How can a protein grip a surface that is partly greasy and partly charged? The site on this clostridial cell wall hydrolase consists of helices and nearby loops, where nonpolar side chains that favor burial lie among polar ones that need water or a partner. The binder is a nanobody, numbered sequentially along its chain rather than by an antibody scheme. Every structure and effect described here comes from computation, not measurement.

Target: MNTTKAALSEQDIPMPVDEYEVLCKIVQAEAGNQDEKGKLLVANVVLNRVEHHVFPDTVTDVVFQDNGGVTQFAPTKNGAYTKSEVTIETMQAVNRALAGEDVSEGALYFKAGTENTWGNHEYLFSHGNHVFFK

Starting nanobody: QVQLVESGGGLVQPGGRLRLSCAASGFTSYILLYQWYRQSPGTERELVAAISDVFPVTDYGDSVKGRFTISRDNAKTTVYLEMNSLKPEDTATYYCSALAGRRFYWGRGTQVTVSS

The two are predicted to dock like this:
Amino acid sequence: MNTTKAALSEQDIPMPVDEYEVLCKIVQAEAGNQDEKGKLLVANVVLNRVEHHVFPDTVTDVVFQDNGGVTQFAPTKNGAYTKSEVTIETMQAVNRALAGEDVSEGALYFKAGTENTWGNHEYLFSHGNHVFFK
Amino acid sequence: QVQLVESGGGLVQPGGRLRLSCAASGFTSYILLYQWYRQSPGTERELVAAISDVFPVTDYGDSVKGRFTISRDNAKTTVYLEMNSLKPEDTATYYCSALAGRRFYWGRGTQVTVSS
Repeated sequence: MNTTKAALSEQDIPMPVDEYEVLCKIVQAEAGNQDEKGKLLVANVVLNRVEHHVFPDTVTDVVFQDNGGVTQFAPTKNGAYTKSEVTIETMQAVNRALAGEDVSEGALYFKAGTENTWGNHEYLFSHGNHVFFK
Repeated sequence: QVQLVESGGGLVQPGGRLRLSCAASGFTSYILLYQWYRQSPGTERELVAAISDVFPVTDYGDSVKGRFTISRDNAKTTVYLEMNSLKPEDTATYYCSALAGRRFYWGRGTQVTVSS
């Protein structure tokens, strides 16, 4: 029943503190009022972008990306990022994502609301106040 | 080798005070969060207090707010729990926990018993 995971302590690479701060603050700003899964999903999207070739390869650059004047994360422009106060619940959700837990089905985008269509993007699912896309 | 060692538990009368210590050693990753949890027999562990070095956040369980204070030393290797106005319902094993890298580490606990 218990499949022993590889000893994470031997493979634990320290998360750079400044990258961790950015990830926590954007998750708090985007999903502070969401349940733990909602926070985990937003962290998953940011990390999925970091791993995807069309996006920058750091959390900071993904979060503050401005493609041709189109801000990718609204809280970076409207003051919510700067004002976000990271909670322990948000830290816990971010740490689940950093440990490799991905429940997003490969999502690269999310939007607030309930509308499940967005241009040519593939709808994946909804959770809480967010809709997730590829 | 990573180690968290709690001390300072004991027997105290209601209204009394104790100071718990948690000494951290052997960590190779930056410690993001220290927590104190407690558990009585037959119950789930409950959060008592938490402190982060990365963010200016402290948090307390509702039943201990105003009575307990979490702090850490300047070297950030020892975390304290000041426990004032102790009540019989504070009787529990108190565990120190540290979040480093991608996992939580736990101490073995120290017993606090509040009884007349």

Each mutant is compared with the parent, meaning the best design so far. Swaps are always in the nanobody.

What happens with Tyr30 to Pro in CDR1, plus Phe55 to Arg and Val57 to Ile in CDR2?

Result: The mutant is predicted to bind more weakly. In the parent, Tyr30 rests on the target's Val17, Val57 grazes Val86, and Phe55 covers Tyr20, Glu21, Cys24, Val86 and Met91. The mutant has no reliable placement. Putting a charge on that largely nonpolar patch may be costly, but the three swaps cannot be separated.

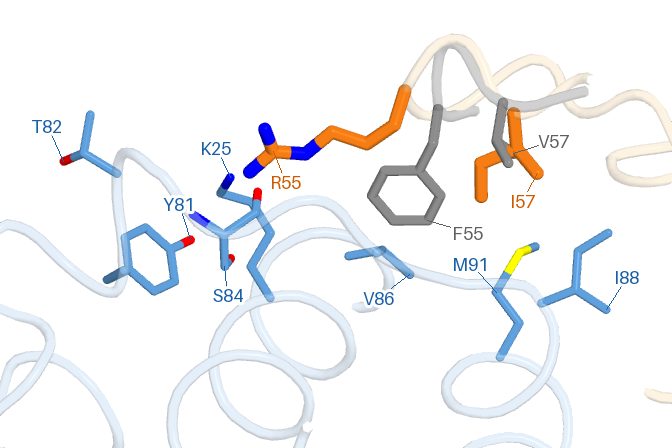
Phe55 to Arg and Val57 to Ile overlaid on the parent's pose near target Val86, Ile88 and Met91, with old side chains gray, new ones orange and target residues blue. Only one of the repeated predictions is pictured each time, with dashes for its possible hydrogen bonds; the text goes by what most predictions agree on, which may be fewer bonds.

Does Tyr105 to Gly, in CDR3, make a difference?

Result: Yes, a predicted gain, and this mutant becomes the parent. Neither residue keeps steady contact with the target, so the effect seems indirect: the nanobody shifts, and its Gln35 gains a hydrogen bond to the target's Gln92.

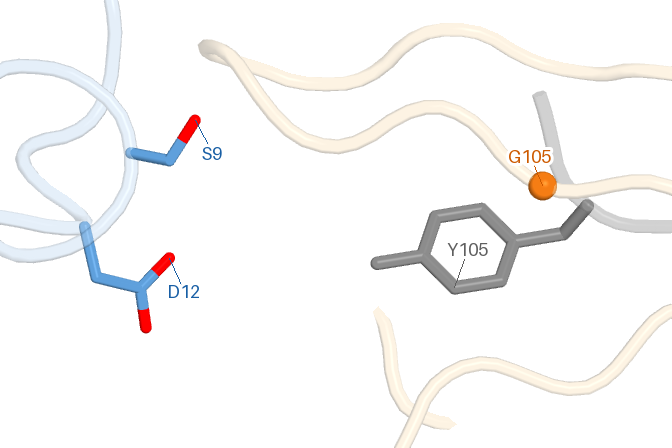
Tyr105 to Gly, with target Ser9 and Asp12.

How does Phe55 to Leu fare on its own?

Result: It is predicted to impair binding, and the pose becomes uncertain. Leucine is nonpolar too, which suggests that the patch around the target's Cys24 and Met91 needs the size or flat face of a ring.

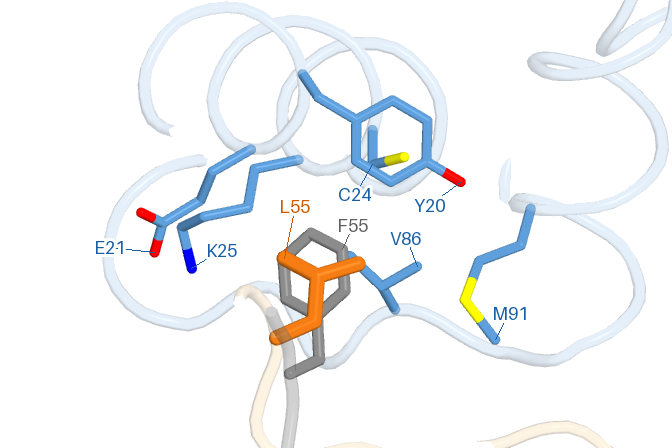
Phe55 to Leu, with target Tyr20, Glu21, Cys24 and Met91.

What about Pro56 to Asp, next door in CDR2?

Result: Predicted binding is about the same, so the parent stays. Neither side chain settles against the target, leaving the new charge probably in water.

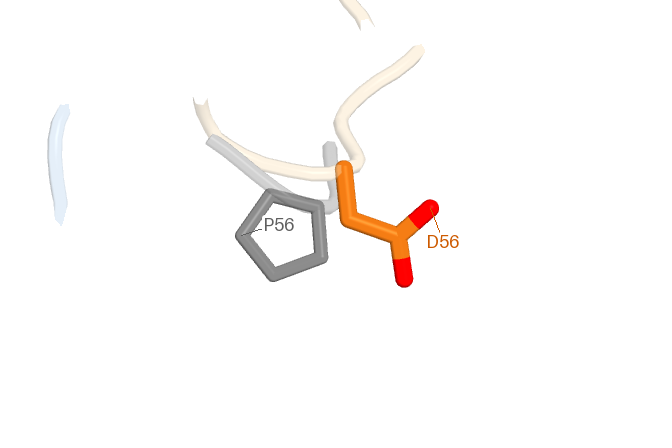
Pro56 to Asp, with no target residue close enough to draw.

What does Leu99 to Phe do in CDR3?

Result: The mutant is predicted to bind far more tightly and is the new parent. Leucine touched the target's Tyr20 and Asn95; phenylalanine lies against Asn95 and Leu98. As the pose shifts, the nanobody's Phe104 meets Arg96 and its Arg102 hydrogen-bonds to the backbone of Ile13. The broader ring seems to seat the whole loop better along the helix.

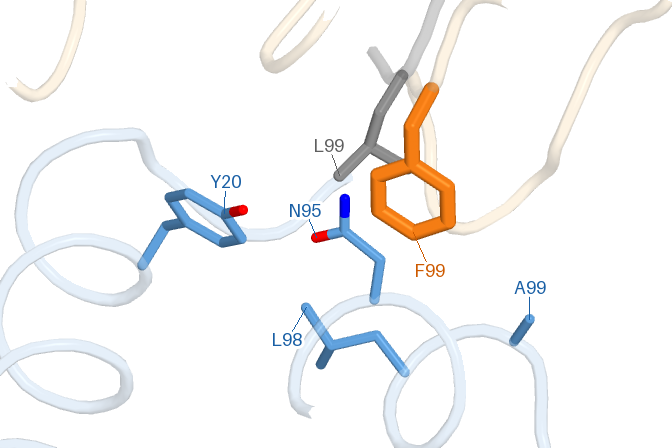
Leu99 to Phe, with target Tyr20, Asn95 and Leu98.

What follows from Leu33 to Val in CDR1, Asp59 to Glu in CDR2 and Phe99 to Leu?

Result: A large predicted loss, with no dependable pose. Giving up the ring at 99 probably contributes. Valine may also fall short of the target's Met91, which Leu33 touched, while glutamate keeps a negative charge at a position near the target's Glu89.

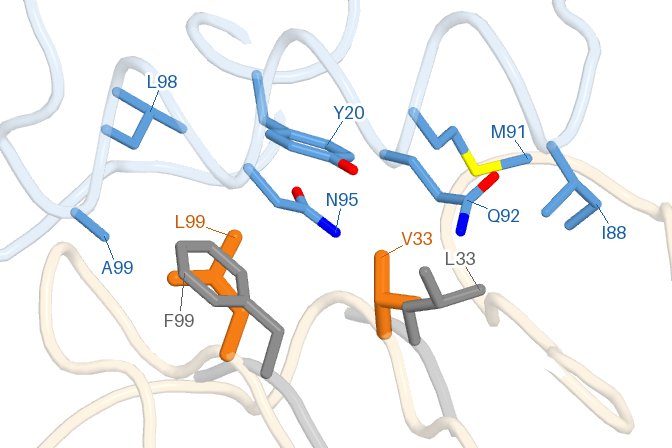
Phe99 to Leu and Leu33 to Val, with target Met91, Asn95 and Leu98.

How do Gln35 to Leu in CDR1, Val54 to Lys in CDR2 and Phe55 to Arg work together?

Result: Binding is predicted to be much weaker, and the nanobody cannot be placed with confidence. Leucine's side chain cannot replace the hydrogen bond to the target's Gln92. Two positive charges also arrive where Val54 lay on Val17, Tyr20 and Glu21, and Phe55 on the adjoining patch. Any of these could matter.

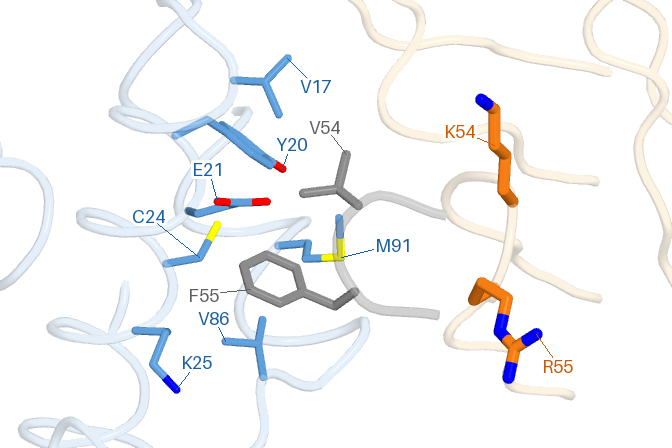
Phe55 to Arg and Val54 to Lys overlaid on the parent's pose, with target Val17, Tyr20, Glu21 and Cys24.

And Leu33 to Tyr, Asp59 to Val and, in CDR3, Arg102 to Asn?

Result: These swaps are predicted to impair binding greatly, leaving no trustworthy pose. Arg102 reached the target's Gln11, Leu98 and Ile13 backbone, a span that asparagine may be too short to cover. The swaps beside the target's Met91 and Ile88 could also be responsible.

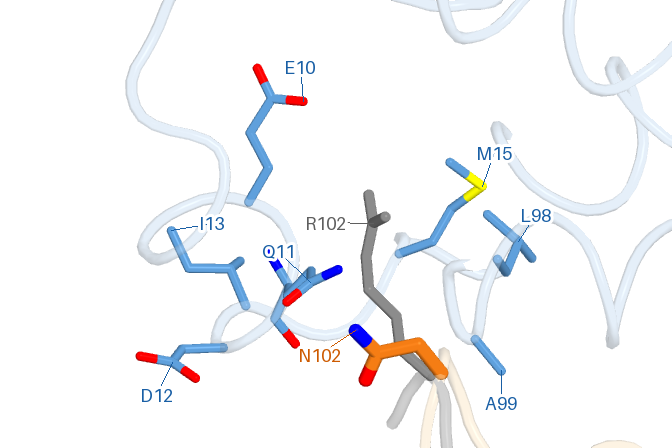
Arg102 to Asn overlaid on the parent's pose, with target Gln11, Ile13 and Leu98.

What comes of Leu32 to Phe in CDR1, with Arg103 to Ser and Gly105 to Tyr in CDR3?

Result: The mutant is predicted to bind more tightly, and all three swaps carry forward, restoring the original Tyr105. Leu32 touched only the target's Tyr20, whereas the ring also covers Met15 and Val17. The nanobody's Arg102 gains a salt bridge to Glu10, although its Val54 leaves Val17 and its Tyr37 loses a hydrogen bond to Gln92. Positions 103 and 105 make no lasting contact, so Phe32 is a plausible but unproven cause.

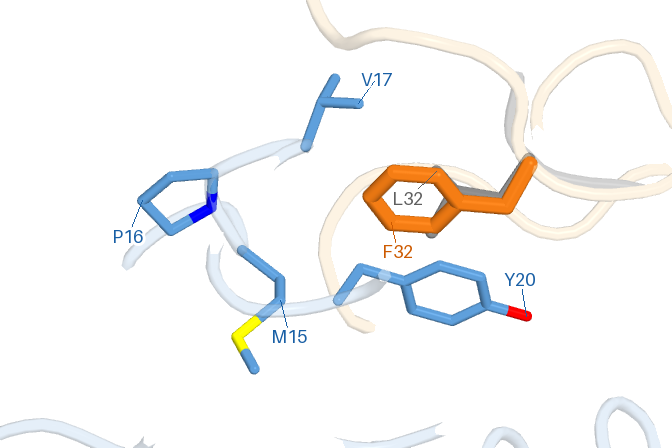
Leu32 to Phe, with target Met15, Val17 and Tyr20.

What is the effect of Phe32 to Gln, Leu33 to Phe and, in CDR3, Gly101 to Ser?

Result: A predicted loss. Polar Gln32 keeps the target's Tyr20 but gives up Met15 and Val17, and the nanobody's Arg102 loses its salt bridge to Glu10. Phe33 adds Gln92 to its Met91 contact, while Ser101 only brushes the target. Reduced nonpolar cover at 32 may outweigh the additions.

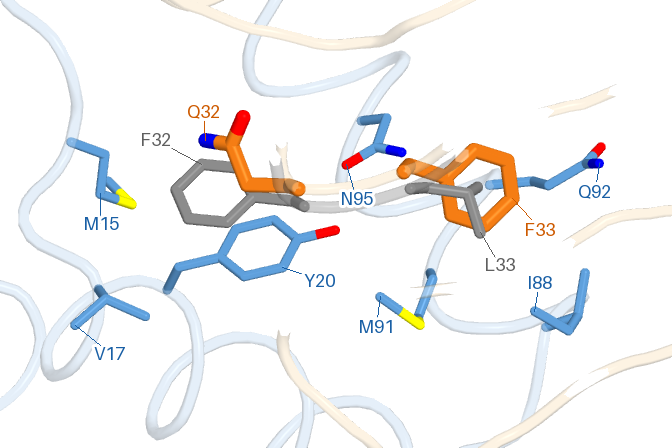
Leu33 to Phe and Phe32 to Gln, with target Met15, Val17, Tyr20, Met91 and Gln92.

How does the interface respond to Phe99 to Arg?

Result: The mutant is predicted to bind far more weakly. Arginine still touches the target's Asn95 but loses Leu98, and the nanobody's Arg102 lets go of Glu10. Length evidently does not substitute for a nonpolar ring here.

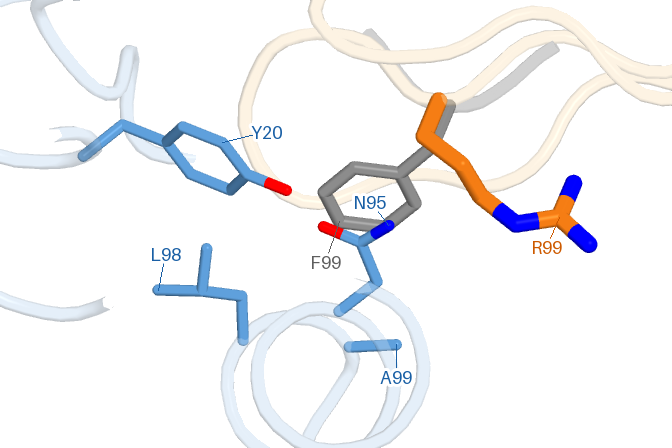
Phe99 to Arg, with target Asn95 and Leu98.

What does Gly101 to Ser do alone?

Result: Little changes in predicted binding, and the parent is kept. Glycine skimmed the target's Pro14 and Met15; serine hydrogen-bonds to the Met15 backbone. That bond may merely replace one to water.

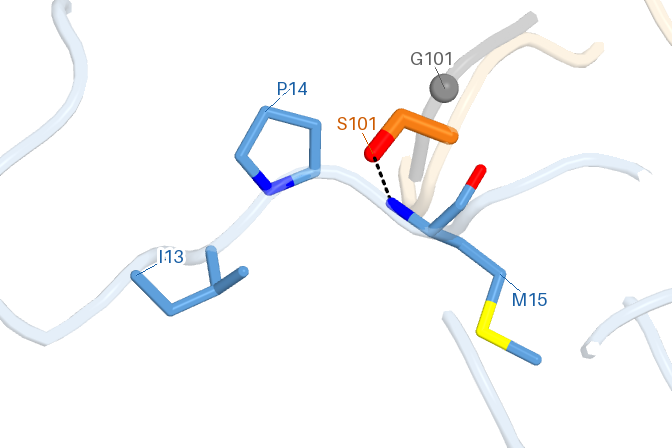
Gly101 to Ser, with target Pro14 and Met15.

Where do Leu33 to Phe, Asp59 to Thr and Phe99 to Ser lead?

Result: To weaker predicted binding. Ser99 hydrogen-bonds to the target's Asn95 but misses Leu98, the pose shifts, and the nanobody's Arg102 leaves Glu10. Phe33 spreads over Met91, Gln92 and Asn95, and Thr59 stays on Ile88. Losing the ring at 99 is a likely cause, though it is not isolated here.

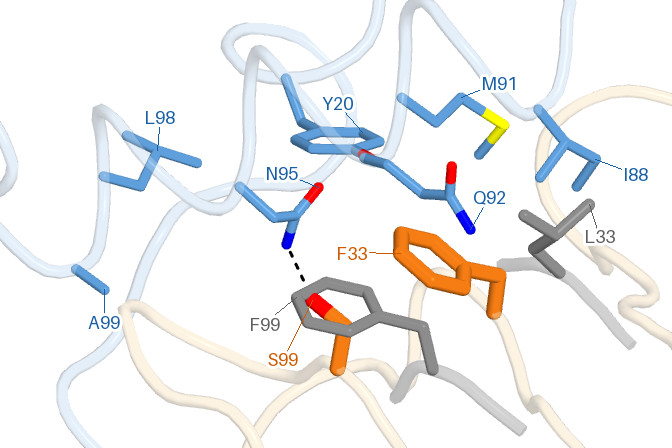
Leu33 to Phe and Phe99 to Ser, with target Met91, Gln92, Asn95 and Leu98.

What if Pro56 to Asp and Gly101 to Ser are combined with Ala100 to Ser in CDR3?

Result: Predicted binding holds roughly level, so none is kept. Positions 56 and 100 have no stable target contact before or after, and Ser101 again bonds to the target's Met15 backbone. Small gains and losses elsewhere appear to cancel.

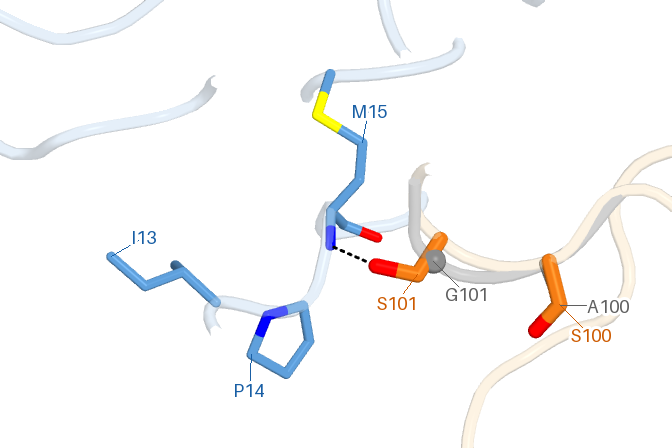
Gly101 to Ser and Ala100 to Ser, with target Ile13, Pro14 and Met15.

Does Asp59 to Phe change anything?

Result: Hardly, by prediction, and the parent remains. The ring rests on the target's Ile88 as aspartate did, and removes a like charge near Glu89. Meanwhile the nanobody's Tyr37 regains its bond to Gln92 and its Arg102 loses the Glu10 salt bridge.

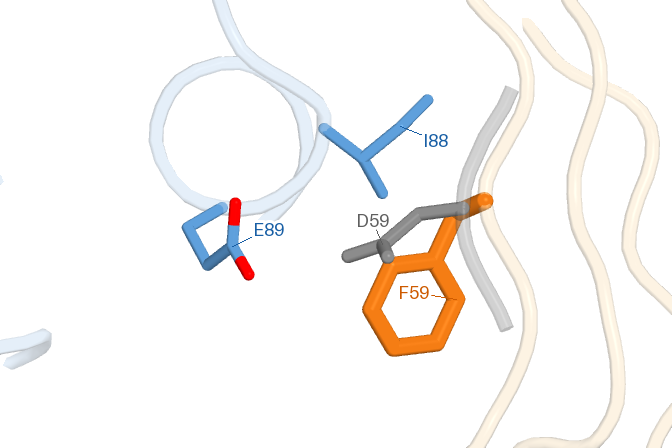
Asp59 to Phe, with target Ile88 and Glu89.

How about Val57 to Leu?

Result: There is no clear predicted change, and the swap is dropped. The longer side chain trades the target's Ile88 for Met91, while the nanobody's Leu33 picks up Ile88, so nonpolar contact seems simply redistributed. The salt bridge to Glu10 disappears again.

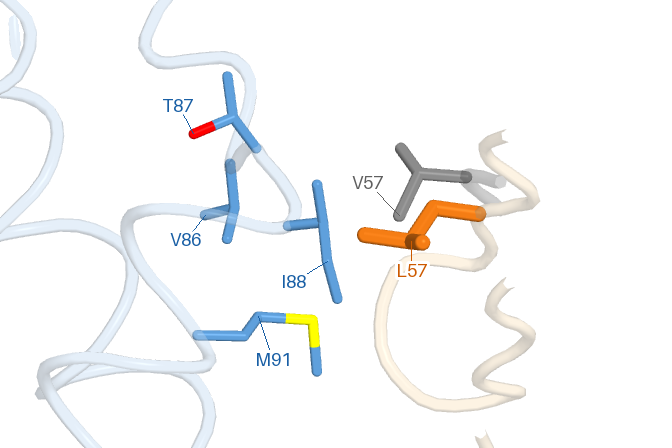
Val57 to Leu, with target Ile88 and Met91.

What does Asp59 to Ser bring?

Result: Predicted binding is essentially unchanged, so the parent stands. Serine keeps the contact with the target's Ile88 and sheds the charge, while the Glu10 salt bridge is lost. Since small and large neutral residues both match aspartate, repulsion from Glu89 is either minor or offset.

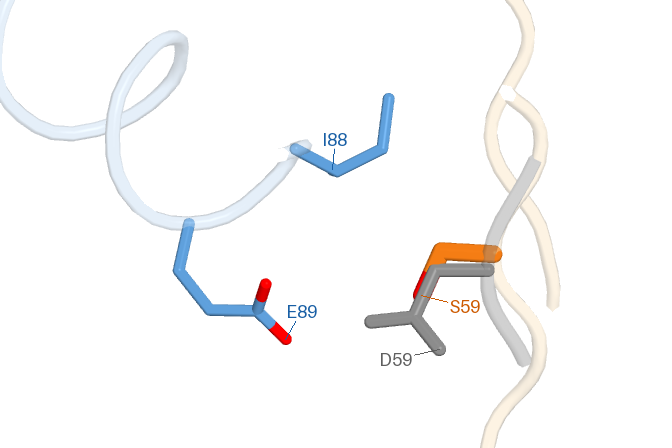
Asp59 to Ser, with target Ile88 and Glu89.

The best design overall differs from the start by Leu32 to Phe, Leu99 to Phe and Arg103 to Ser. It has a confidently modelled interface and is predicted to bind far more tightly than the starting nanobody.

Final nanobody: QVQLVESGGGLVQPGGRLRLSCAASGFTSYIFLYQWYRQSPGTERELVAAISDVFPVTDYGDSVKGRFTISRDNAKTTVYLEMNSLKPEDTATYYCSAFAGRSFYWGRGTQVTVSS

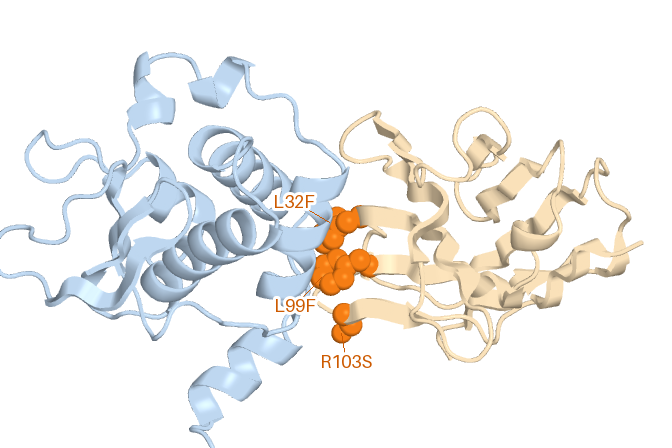
The final complex, with the target pale blue, the nanobody pale orange and side chains that differ from the start as orange spheres.

For this target, the predictions favor aromatic rings on the nonpolar patches. Single swaps support the nanobody's Phe99 against the target's Asn95 and Leu98, and its Phe55 against Cys24, Val86 and Met91. Combined swaps suggest Phe32 over Met15, Val17 and Tyr20.

Around these rings, the favored design keeps nonpolar Leu33 on Met91 and Val54 on Tyr20, polar Gln35 bonded to Gln92, and the long Arg102 reaching the Ile13 backbone. None of these four is tested alone, and the salt bridge from Arg102 to Glu10 can vanish with little predicted cost. Nanobody positions 56, 57, 59 and 101 tolerate the single swaps tried. The predictions argue against replacing the rings with smaller, polar or charged side chains, and against counting on an extra hydrogen bond to improve binding.